The starting design is a 120-residue nanobody directed at a DUF1508 domain-containing protein from Streptomyces.

Target sequence: MTVTKDVDGADGGERPDTSGARCRIDVDADGAYSWRVVAQNGRVVAVSARPYGEYGHCRSAFETLCRDHAELAGAVQHTAGGNGWMWLLRDAAGGVVAVSARPYERHSTCRAAWQRFRALLTDMVEVTGSCP

Starting nanobody: QVQLQESGGGLVQAGGSLRLSCAASGSDIILYIMGWYRQAPGKQRELVAHSDLGGGTKYADSVKGRFTISRDNAKNTVYLQMNSLKPEDTAVYYCNAKDESSSPGIRDYWGQGTQVTVSS

Predicted starting complex, target first:
């Protein structure tokens, strides 16, 4: 499915396009695994807040996020440089499990991005049920 | 793109303390998993501590309770407080920033390193 670019500005009014979005799990040279959600255009939109020692733990963490995201608490925080906002998601124990991949210029845009990400997770569960 | 400069290394007697600093430029450290690694002569580089994107920390077993990683986001600087130093802590210490948002894979940025020597 081809995503049309001319209607998806900063508003939160349209359903996220999940046709090309996917989870990728990558490892660094130290053996640490991280999950990333990558949009169809190749942009990383969300990342795991912490690295994992094993692939299976990383995959399970993402699958749990997809299953339980409605129970997660979202927050928007100001970057230290004063030039942006980032969203983060916390589990019930207060641990941060996911963060936005980049800063946003405005608080409202960042909040809308958080809402779009949660909708994207719902669609990924309905279509695939897991990381590719 | 992010550039990292370590400082604070030196010679110290066993039982002493040092604080390493890693000043970052070109990007905000809040965007990175920040870490300290070390490499002793003839050994592989190993993780000492990291500070993740959510403020969580992790330490190598050999340094738990003695070393503390921290951030000062306003100064764009990461620290490693090293207490109760032992001769086996002797190594070059490197600052690292991991960009999980990079594509196609995770990109690592490294400082030049700072020598820590602990005499007995």
């Amino acid at each position: 499915m081809t995503v049309t670019k001319d209607v998806d500005g900063a508003d939160g009014g349209e359903r996220p396009d999940t046709s090309g979005a996917r989870c990728r799990i990558d490892v660094d040279a130290d053996g640490a695994y991280s999950w990333r959600v990558v949009a169809q255009n190749g942009r990383v939109v969300a990342v795991s807040a912490r690295p994992y020692g094993e692939y299976g733990h990383c995959r399970s963490a993402f699958e749990t996020l997809c299953r339980d995201h409605a129970e997660l608490a979202g927050a928007v925080q100001h970057t230290a440089g004063g030039n942006g906002w980032m969203w983060l998601l916390r589990d019930a124990a207060g641990g941060v499990v996911a963060v936005s991949a980049r800063p946003y210029e405005r608080h409202s845009t960042c909040r809308a991005a958080w809402q779009r990400f949660r909708a994207l997770l719902t669609d990924m569960v309905e279509v695939t049920g897991s990381c590719p | 793109q992010v550039q990292l400069q370590e400082s604070g290394g030196g010679l110290v007697q066993a039982g002493g303390s040092l604080r390493l600093s890693c000043a970052a430029s070109g990007s905000d450290i809040i965007l990175y998993i920040m870490g300290w690694y070390r490499q002793a002569p003839g050994k592989q580089r190993e993780l000492v501590a990291h500070s993740d994107l959510g403020g969580g920390t992790k330490y190598a077993d050999s340094v738990k309770g003695r070393f503390t990683i921290s951030r000062d986001n306003a100064k764009n600087t990461v620290y490693l407080q090293m207490n109760s130093l032992k001769p086996e802590d002797t190594a070059v210490y490197y600052c690292n920033a991991k960009d999980e948002s990079s594509s196609p894979g995770i990109r690592d940025y490294w400082g030049q390193g700072t020598q820590v020597t602990v005499s007995s």

All structures here are computed, and every change in binding is a prediction model's judgment of the interface rather than a measurement. Residues are numbered sequentially along each chain, not by an antibody scheme.

The nanobody uses all three of its binding loops. In CDR1, Ile30 and Leu31 rest against the target's Thr79, Met86 and Pro103. In CDR2, Asp52 lies against the target's Ala49 and Arg50, and Leu53 forms a backbone-to-backbone hydrogen bond with Ala49. CDR3 reaches across the target's strands, where Glu100 hydrogen-bonds to Ser34 and Ser48, and Lys98 forms salt bridges with the target's Asp28 and Asp30. Each trial is compared with the working design, the best one so far.

## Trial 1: position 52

With glutamate in place of Asp52 on the binder, predicted affinity falls sharply relative to the starting design. The CDR2 aspartate sits against the target's Ala49 and Arg50, whereas the variant has no reliable pose. The charge is unchanged, so the extra length may be the difficulty.

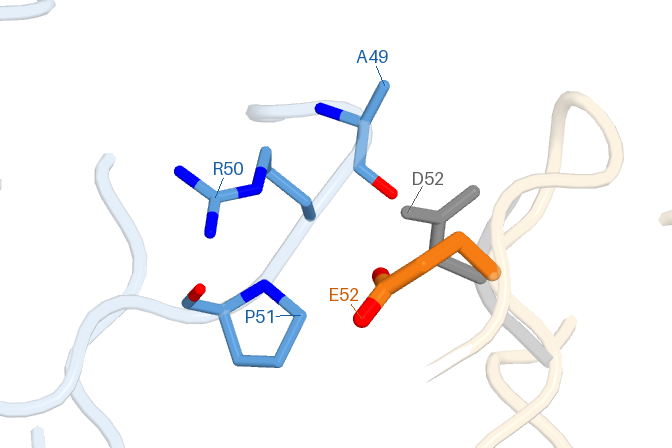
Glutamate in place of Asp52, overlaid on the earlier pose near the target's Ala49, Arg50 and Pro51, with the old side chain gray, the new one orange and target residues blue. These views use one predicted model apiece and draw its polar contacts as dashes; the text counts only contacts that most of the models share.

## Trial 2: position 101

The modelled interaction between the target and the variant with tyrosine in place of Ser101 suffers badly. This CDR3 serine nestles against the target's Val44 and Ala101. With tyrosine, no convincing placement of the nanobody emerges, perhaps because the ring needs more room than the site offers.

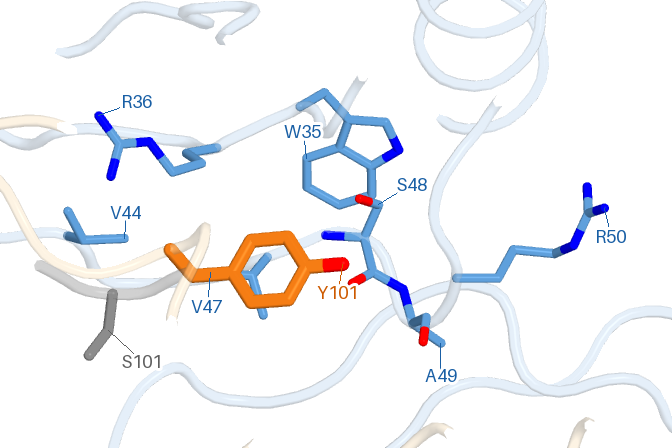
Tyrosine in place of Ser101, overlaid on the earlier pose near the target's Arg36, Val44 and Val47.

## Trial 3: position 103

Checked in silico, glycine in place of Ser103 looks like a major downgrade. The CDR3 serine only grazes the target's Arg36 and Gly42, yet the variant has no dependable pose. Such faint contacts do not explain the loss.

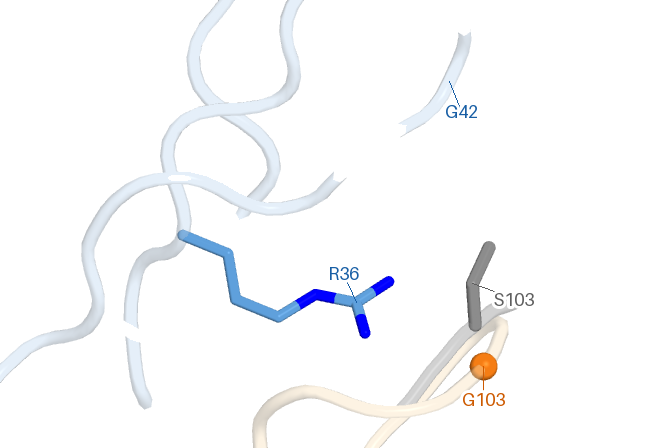
Glycine in place of Ser103, beside the target's Arg36 and Gly42.

## Trial 4: position 108

Predicted affinity with lysine in place of Asp108 stays about the same. The CDR3 aspartate lies near a like charge, the target's Asp28, while lysine forms salt bridges with both that residue and Asp30. However, the binder's Lys98 loses its bridge to Asp30, and Tyr37 its packing there. Gains and losses appear to cancel, and the starting design remains the working design.

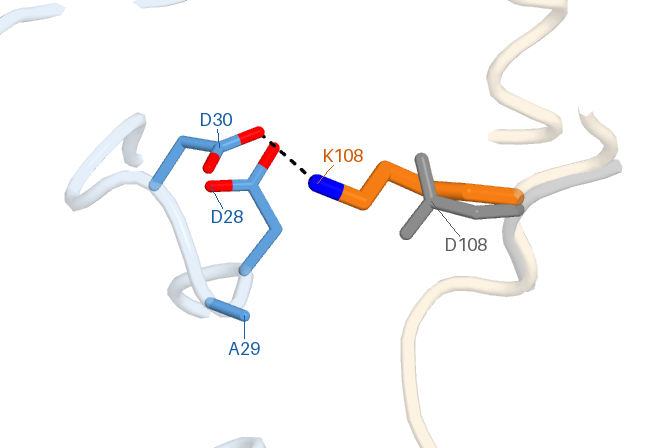
Lysine in place of Asp108, beside the target's Asp28, Ala29 and Asp30.

## Trial 5: positions 30 and 100

What valine in place of Ile30 and arginine in place of Glu100 produce together is tighter predicted binding. In CDR1, position 30 shifts from the target's Thr79 to Ala80 and Met86. In CDR3, arginine keeps glutamate's hydrogen bonds to the target's Ser34, Ser48 and Arg36, and its long side chain also reaches the backbone of Ser48 and Arg50. The binder's Lys98 loses its bridge to the target's Asp28. Neither mutation can be credited alone, and both enter the working design.

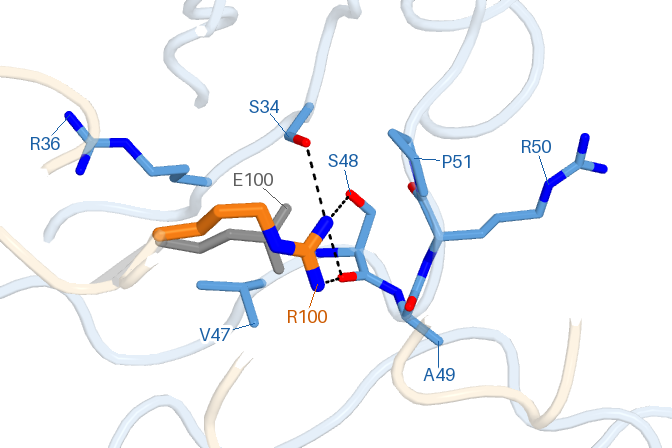
Arginine in place of Glu100, among the target's Ser34, Arg36, Ser48 and Arg50.

## Trial 6: position 104

The change is arginine in place of Pro104, and the binder's modelled hold on the target becomes tighter. The proline only brushes the target's Arg36, and the arginine makes no lasting contact, so the contacts leave the gain unexplained. Removing proline's rigid ring may let CDR3 settle differently. Arg104 is carried forward.

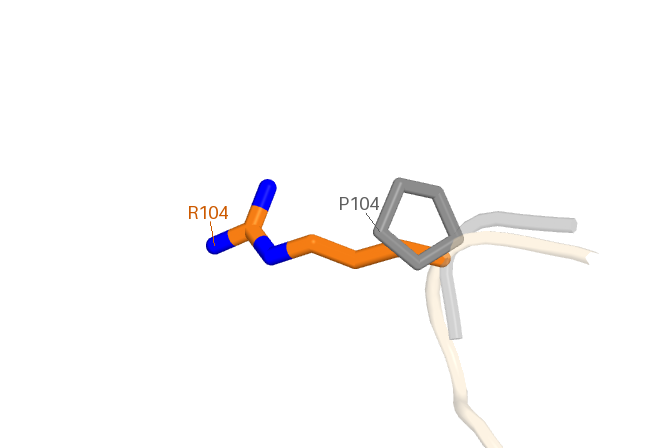
Arginine in place of Pro104, with no target residue near enough to be drawn.

## Trial 7: positions 103 and 105

With arginine in place of Ser103 and leucine in place of Gly105, predicted affinity drops far below that of the working design. Both CDR3 positions touch the target only lightly, before and after. The new arginine may be repelled by the target's Arg24 and Arg36, or leucine may restrict a bend that glycine allows, but this trial cannot separate the two.

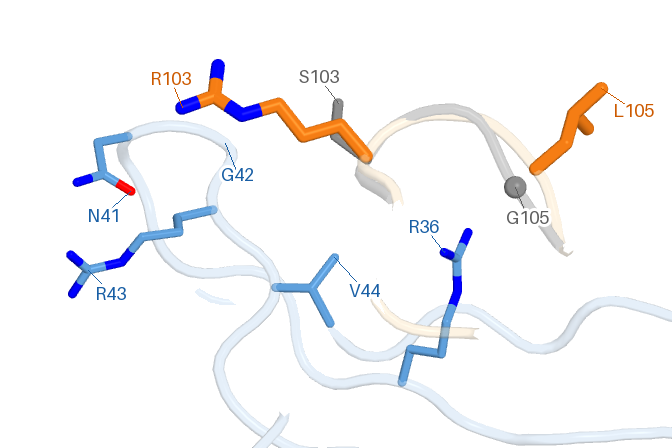
Arginine in place of Ser103 and leucine in place of Gly105, near the target's Arg36, Asn41, Gly42 and Val44.

## Trial 8: position 101

The interaction between the target and the variant with aspartate in place of Ser101 is predicted to suffer greatly. Aspartate keeps serine's contact with the target's Ala101 and adds a salt bridge to Arg102, so the contacts alone suggest a gain. Possibly this partly nonpolar spot accommodates a charged group as poorly as it does tyrosine's bulk.

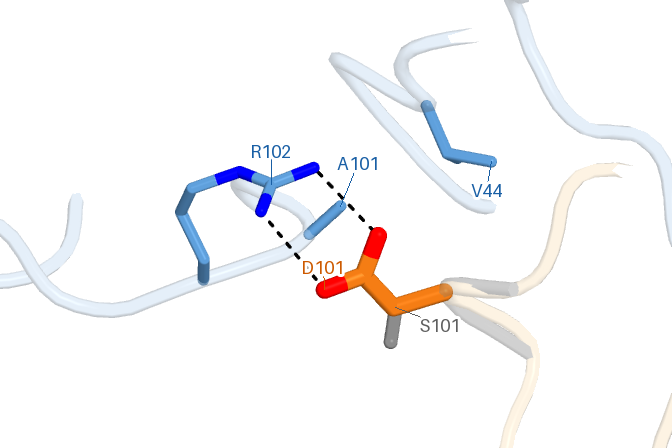
Aspartate in place of Ser101, beside the target's Val44, Ala101 and Arg102.

## Trial 9: positions 52 and 103

In silico, phenylalanine in place of both Asp52 and Ser103 looks like a downgrade. Position 52 leaves the target's Ala49 to lie against Arg50 and Pro51. Position 103, previously in loose contact, now presses on the target's Val38 and Gly42 and hydrogen-bonds to Arg36 through its own backbone. Losing the aspartate's fit may outweigh these additions, though either mutation could be responsible.

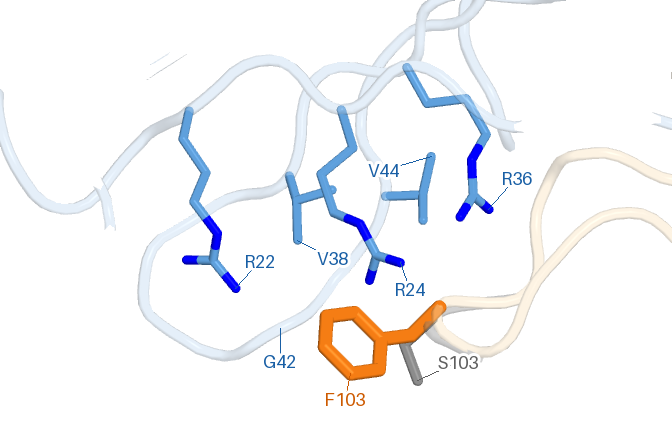
Phenylalanine in place of Ser103, near the target's Arg36, Val38 and Gly42.

## Trial 10: position 100

Predicted affinity with phenylalanine in place of Arg100 goes down steeply. The ring lies against the target's Ser34 and Val47, as arginine does in the working design, but the hydrogen bonds to Ser34, Ser48 and Arg36 disappear. Glutamate and arginine both make those bonds despite their opposite charges, which suggests that this site depends on hydrogen bonding.

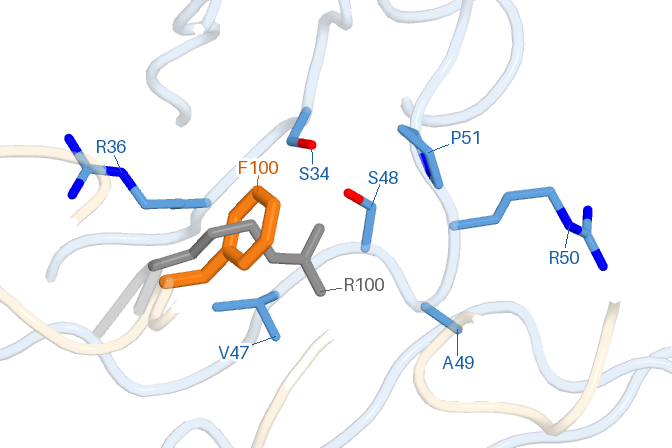
Phenylalanine in place of Arg100, among the target's Ser34, Arg36, Val47 and Ser48.

## Trial 11: positions 30 and 100

Tryptophan in place of both Val30 and Arg100 produces much weaker predicted binding. Trp30 extends valine's contacts to the target's Arg102 and Pro103, and Trp100 spreads over Ser34, Val47, Ser48, Arg50 and Pro51. Yet position 100 again loses its hydrogen bonds, and the binder's Ile33 comes away from Pro51. Broader packing seems a poor substitute, although the two mutations' effects cannot be separated.

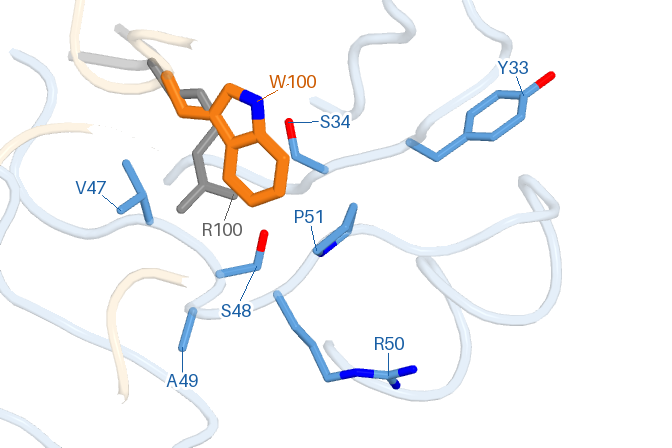
Tryptophan in place of Arg100, near the target's Ser34, Val47, Ser48, Arg50 and Pro51.

## Trial 12: position 28

Here the change is isoleucine in place of the binder's Asp28, and the predicted hold on the target is tighter. The CDR1 aspartate only skims the target's Thr79 and Gly81, while isoleucine settles against Thr79 and Gly82. A nonpolar side chain probably suits this uncharged loop better, even though the binder's Asn73 loses contact with Ala80. Ile28 joins the working design.

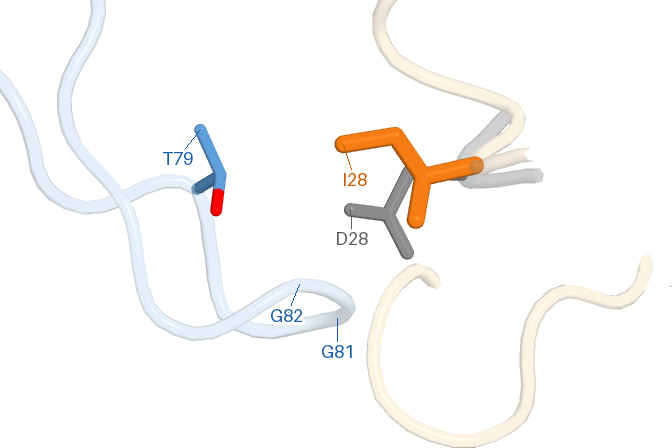
Isoleucine in place of the binder's Asp28, beside the target's Thr79, Gly81 and Gly82.

## Trial 13: position 54

With phenylalanine in place of Gly54, computed affinity decreases relative to the working design. Where the CDR2 glycine makes little contact, the ring covers the target's hydrophobic Ala49, Leu88, Val96 and Val99. But the binder's Asp52 comes off Ala49 and Arg50, and Leu53 loses its backbone hydrogen bond to Ala49. The ring appears to fill the patch by displacing its own neighbors.

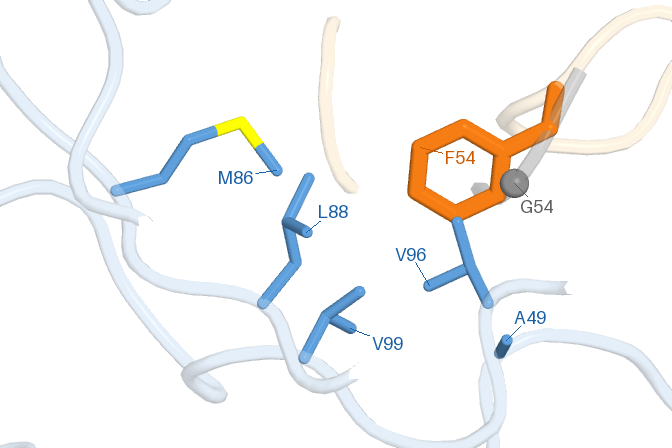
Phenylalanine in place of Gly54, near the target's Ala49, Leu88, Val96 and Val99.

## Trial 14: position 103

The modelled interaction between the target and the variant with proline in place of Ser103 is essentially unaffected. Like serine, proline only brushes the target's Arg36, Gly42 and Val44, adding a faint touch on Arg24. The loop seems to tolerate the ring without benefiting, so serine stays.

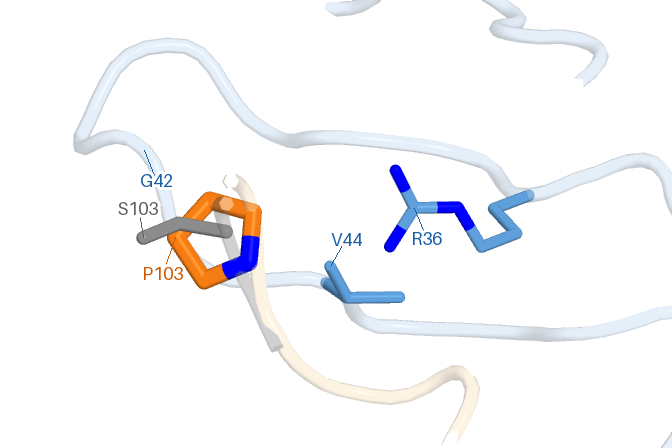
Proline in place of Ser103, beside the target's Arg36, Gly42 and Val44.

## Trial 15: positions 31 and 52

Checked in silico, glycine in place of Leu31 with threonine in place of Asp52 looks like a step down. Glycine gives up leucine's packing on the target's Met86, Arg102 and Pro103. Threonine trades aspartate's packing for a hydrogen bond to the backbone of the target's Ala49, while the binder's Leu53 loses its own bond there and shifts toward Met86. Either the CDR1 gap or the CDR2 rearrangement could account for the decline.

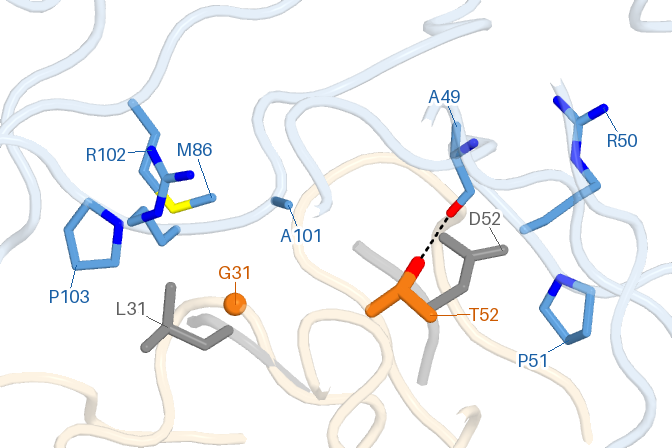
Glycine in place of Leu31 and threonine in place of Asp52, near the target's Ala49, Arg50, Met86 and Pro103.

## Trial 16: position 101

Predicted affinity with tryptophan in place of Ser101 goes down sharply. Tryptophan adds the target's Val44 to serine's contact with Ala101, while the binder's Leu31 loses touch with Arg102. Alongside the tyrosine and aspartate results, this suggests a need for a small, neutral side chain.

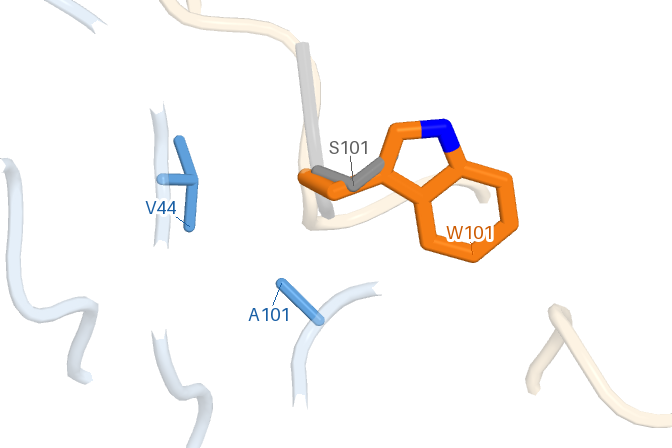
Tryptophan in place of Ser101, beside the target's Val44 and Ala101.

## Trial 17: position 102

Glycine in place of Ser102 leaves predicted binding more or less unaltered. This CDR3 position hydrogen-bonds to the target's Arg36 through its backbone, which glycine does too. The side chain appears dispensable, but without a gain the working design keeps serine.

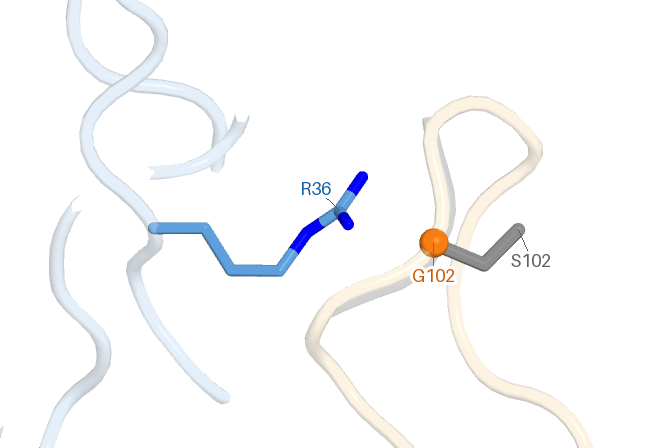
Glycine in place of Ser102, beside the target's Arg36.

## Trial 18: position 103

The change is glycine in place of Ser103, now on the working design, and the predicted hold is neither tighter nor looser. Both residues lightly touch the target's Arg36 and Val44. The same mutation is very costly in the starting design, so the intervening mutations may have made the pose less sensitive to it. It is not carried forward.

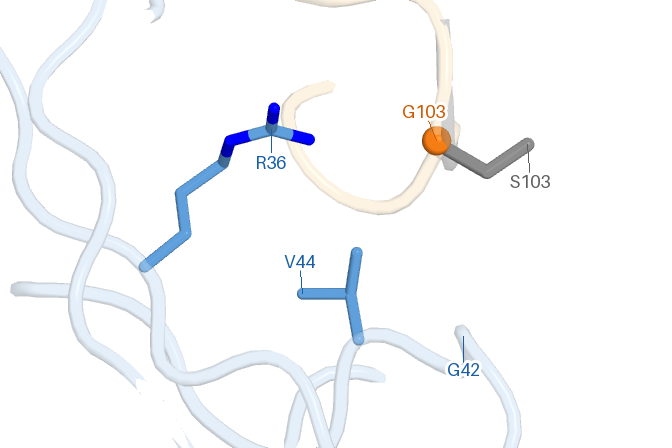
Glycine in place of Ser103, beside the target's Arg36, Gly42 and Val44.

## The final design

The best design overall is the one from trial 12, carrying Ile28, Val30, Arg100 and Arg104. It is predicted to bind far better than the starting nanobody, and its interface is modelled with confidence.

Final nanobody: QVQLQESGGGLVQAGGSLRLSCAASGSIIVLYIMGWYRQAPGKQRELVAHSDLGGGTKYADSVKGRFTISRDNAKNTVYLQMNSLKPEDTAVYYCNAKDRSSSRGIRDYWGQGTQVTVSS

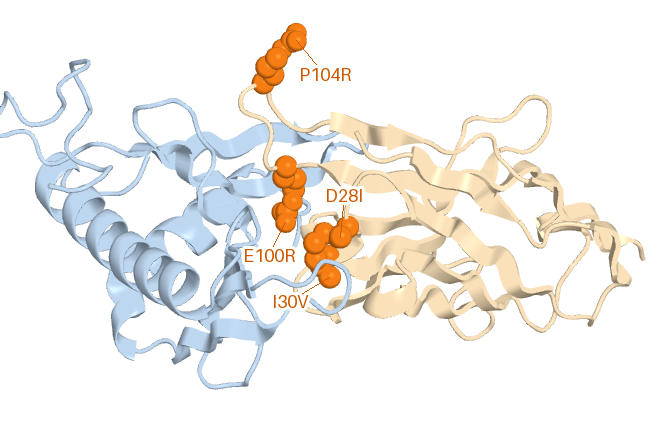
The whole final complex, with the target pale blue, the binder pale orange and the side chains that differ from the start as orange spheres.

## What the target wants

In CDR3, the predictions favor a long, polar side chain at position 100, here arginine, that hydrogen-bonds to the target's Ser34 and Ser48. Next to it they favor a small, neutral serine at 101 and a backbone at 102 that can reach the target's Arg36. Arginine is preferred to proline at 104, for reasons the contacts do not reveal. The binder's Lys98 and Tyr37 engage the target's Asp30 from start to finish, and a further lysine at 108 brings no predicted gain.

In CDR1, the predictions favor aliphatic side chains at 28, 30 and 31, against the target's Thr79, Gly82, Met86 and Pro103. In CDR2, they favor keeping Asp52 and Gly54 on either side of Leu53, with its backbone bond to the target's Ala49 intact.

The changes to avoid are aromatic rings at 54, 100 or 101, aspartate at 101 and a longer acid at 52. On this target, extra packing or a new salt bridge does not by itself improve predicted binding, especially when existing hydrogen bonds are lost in exchange.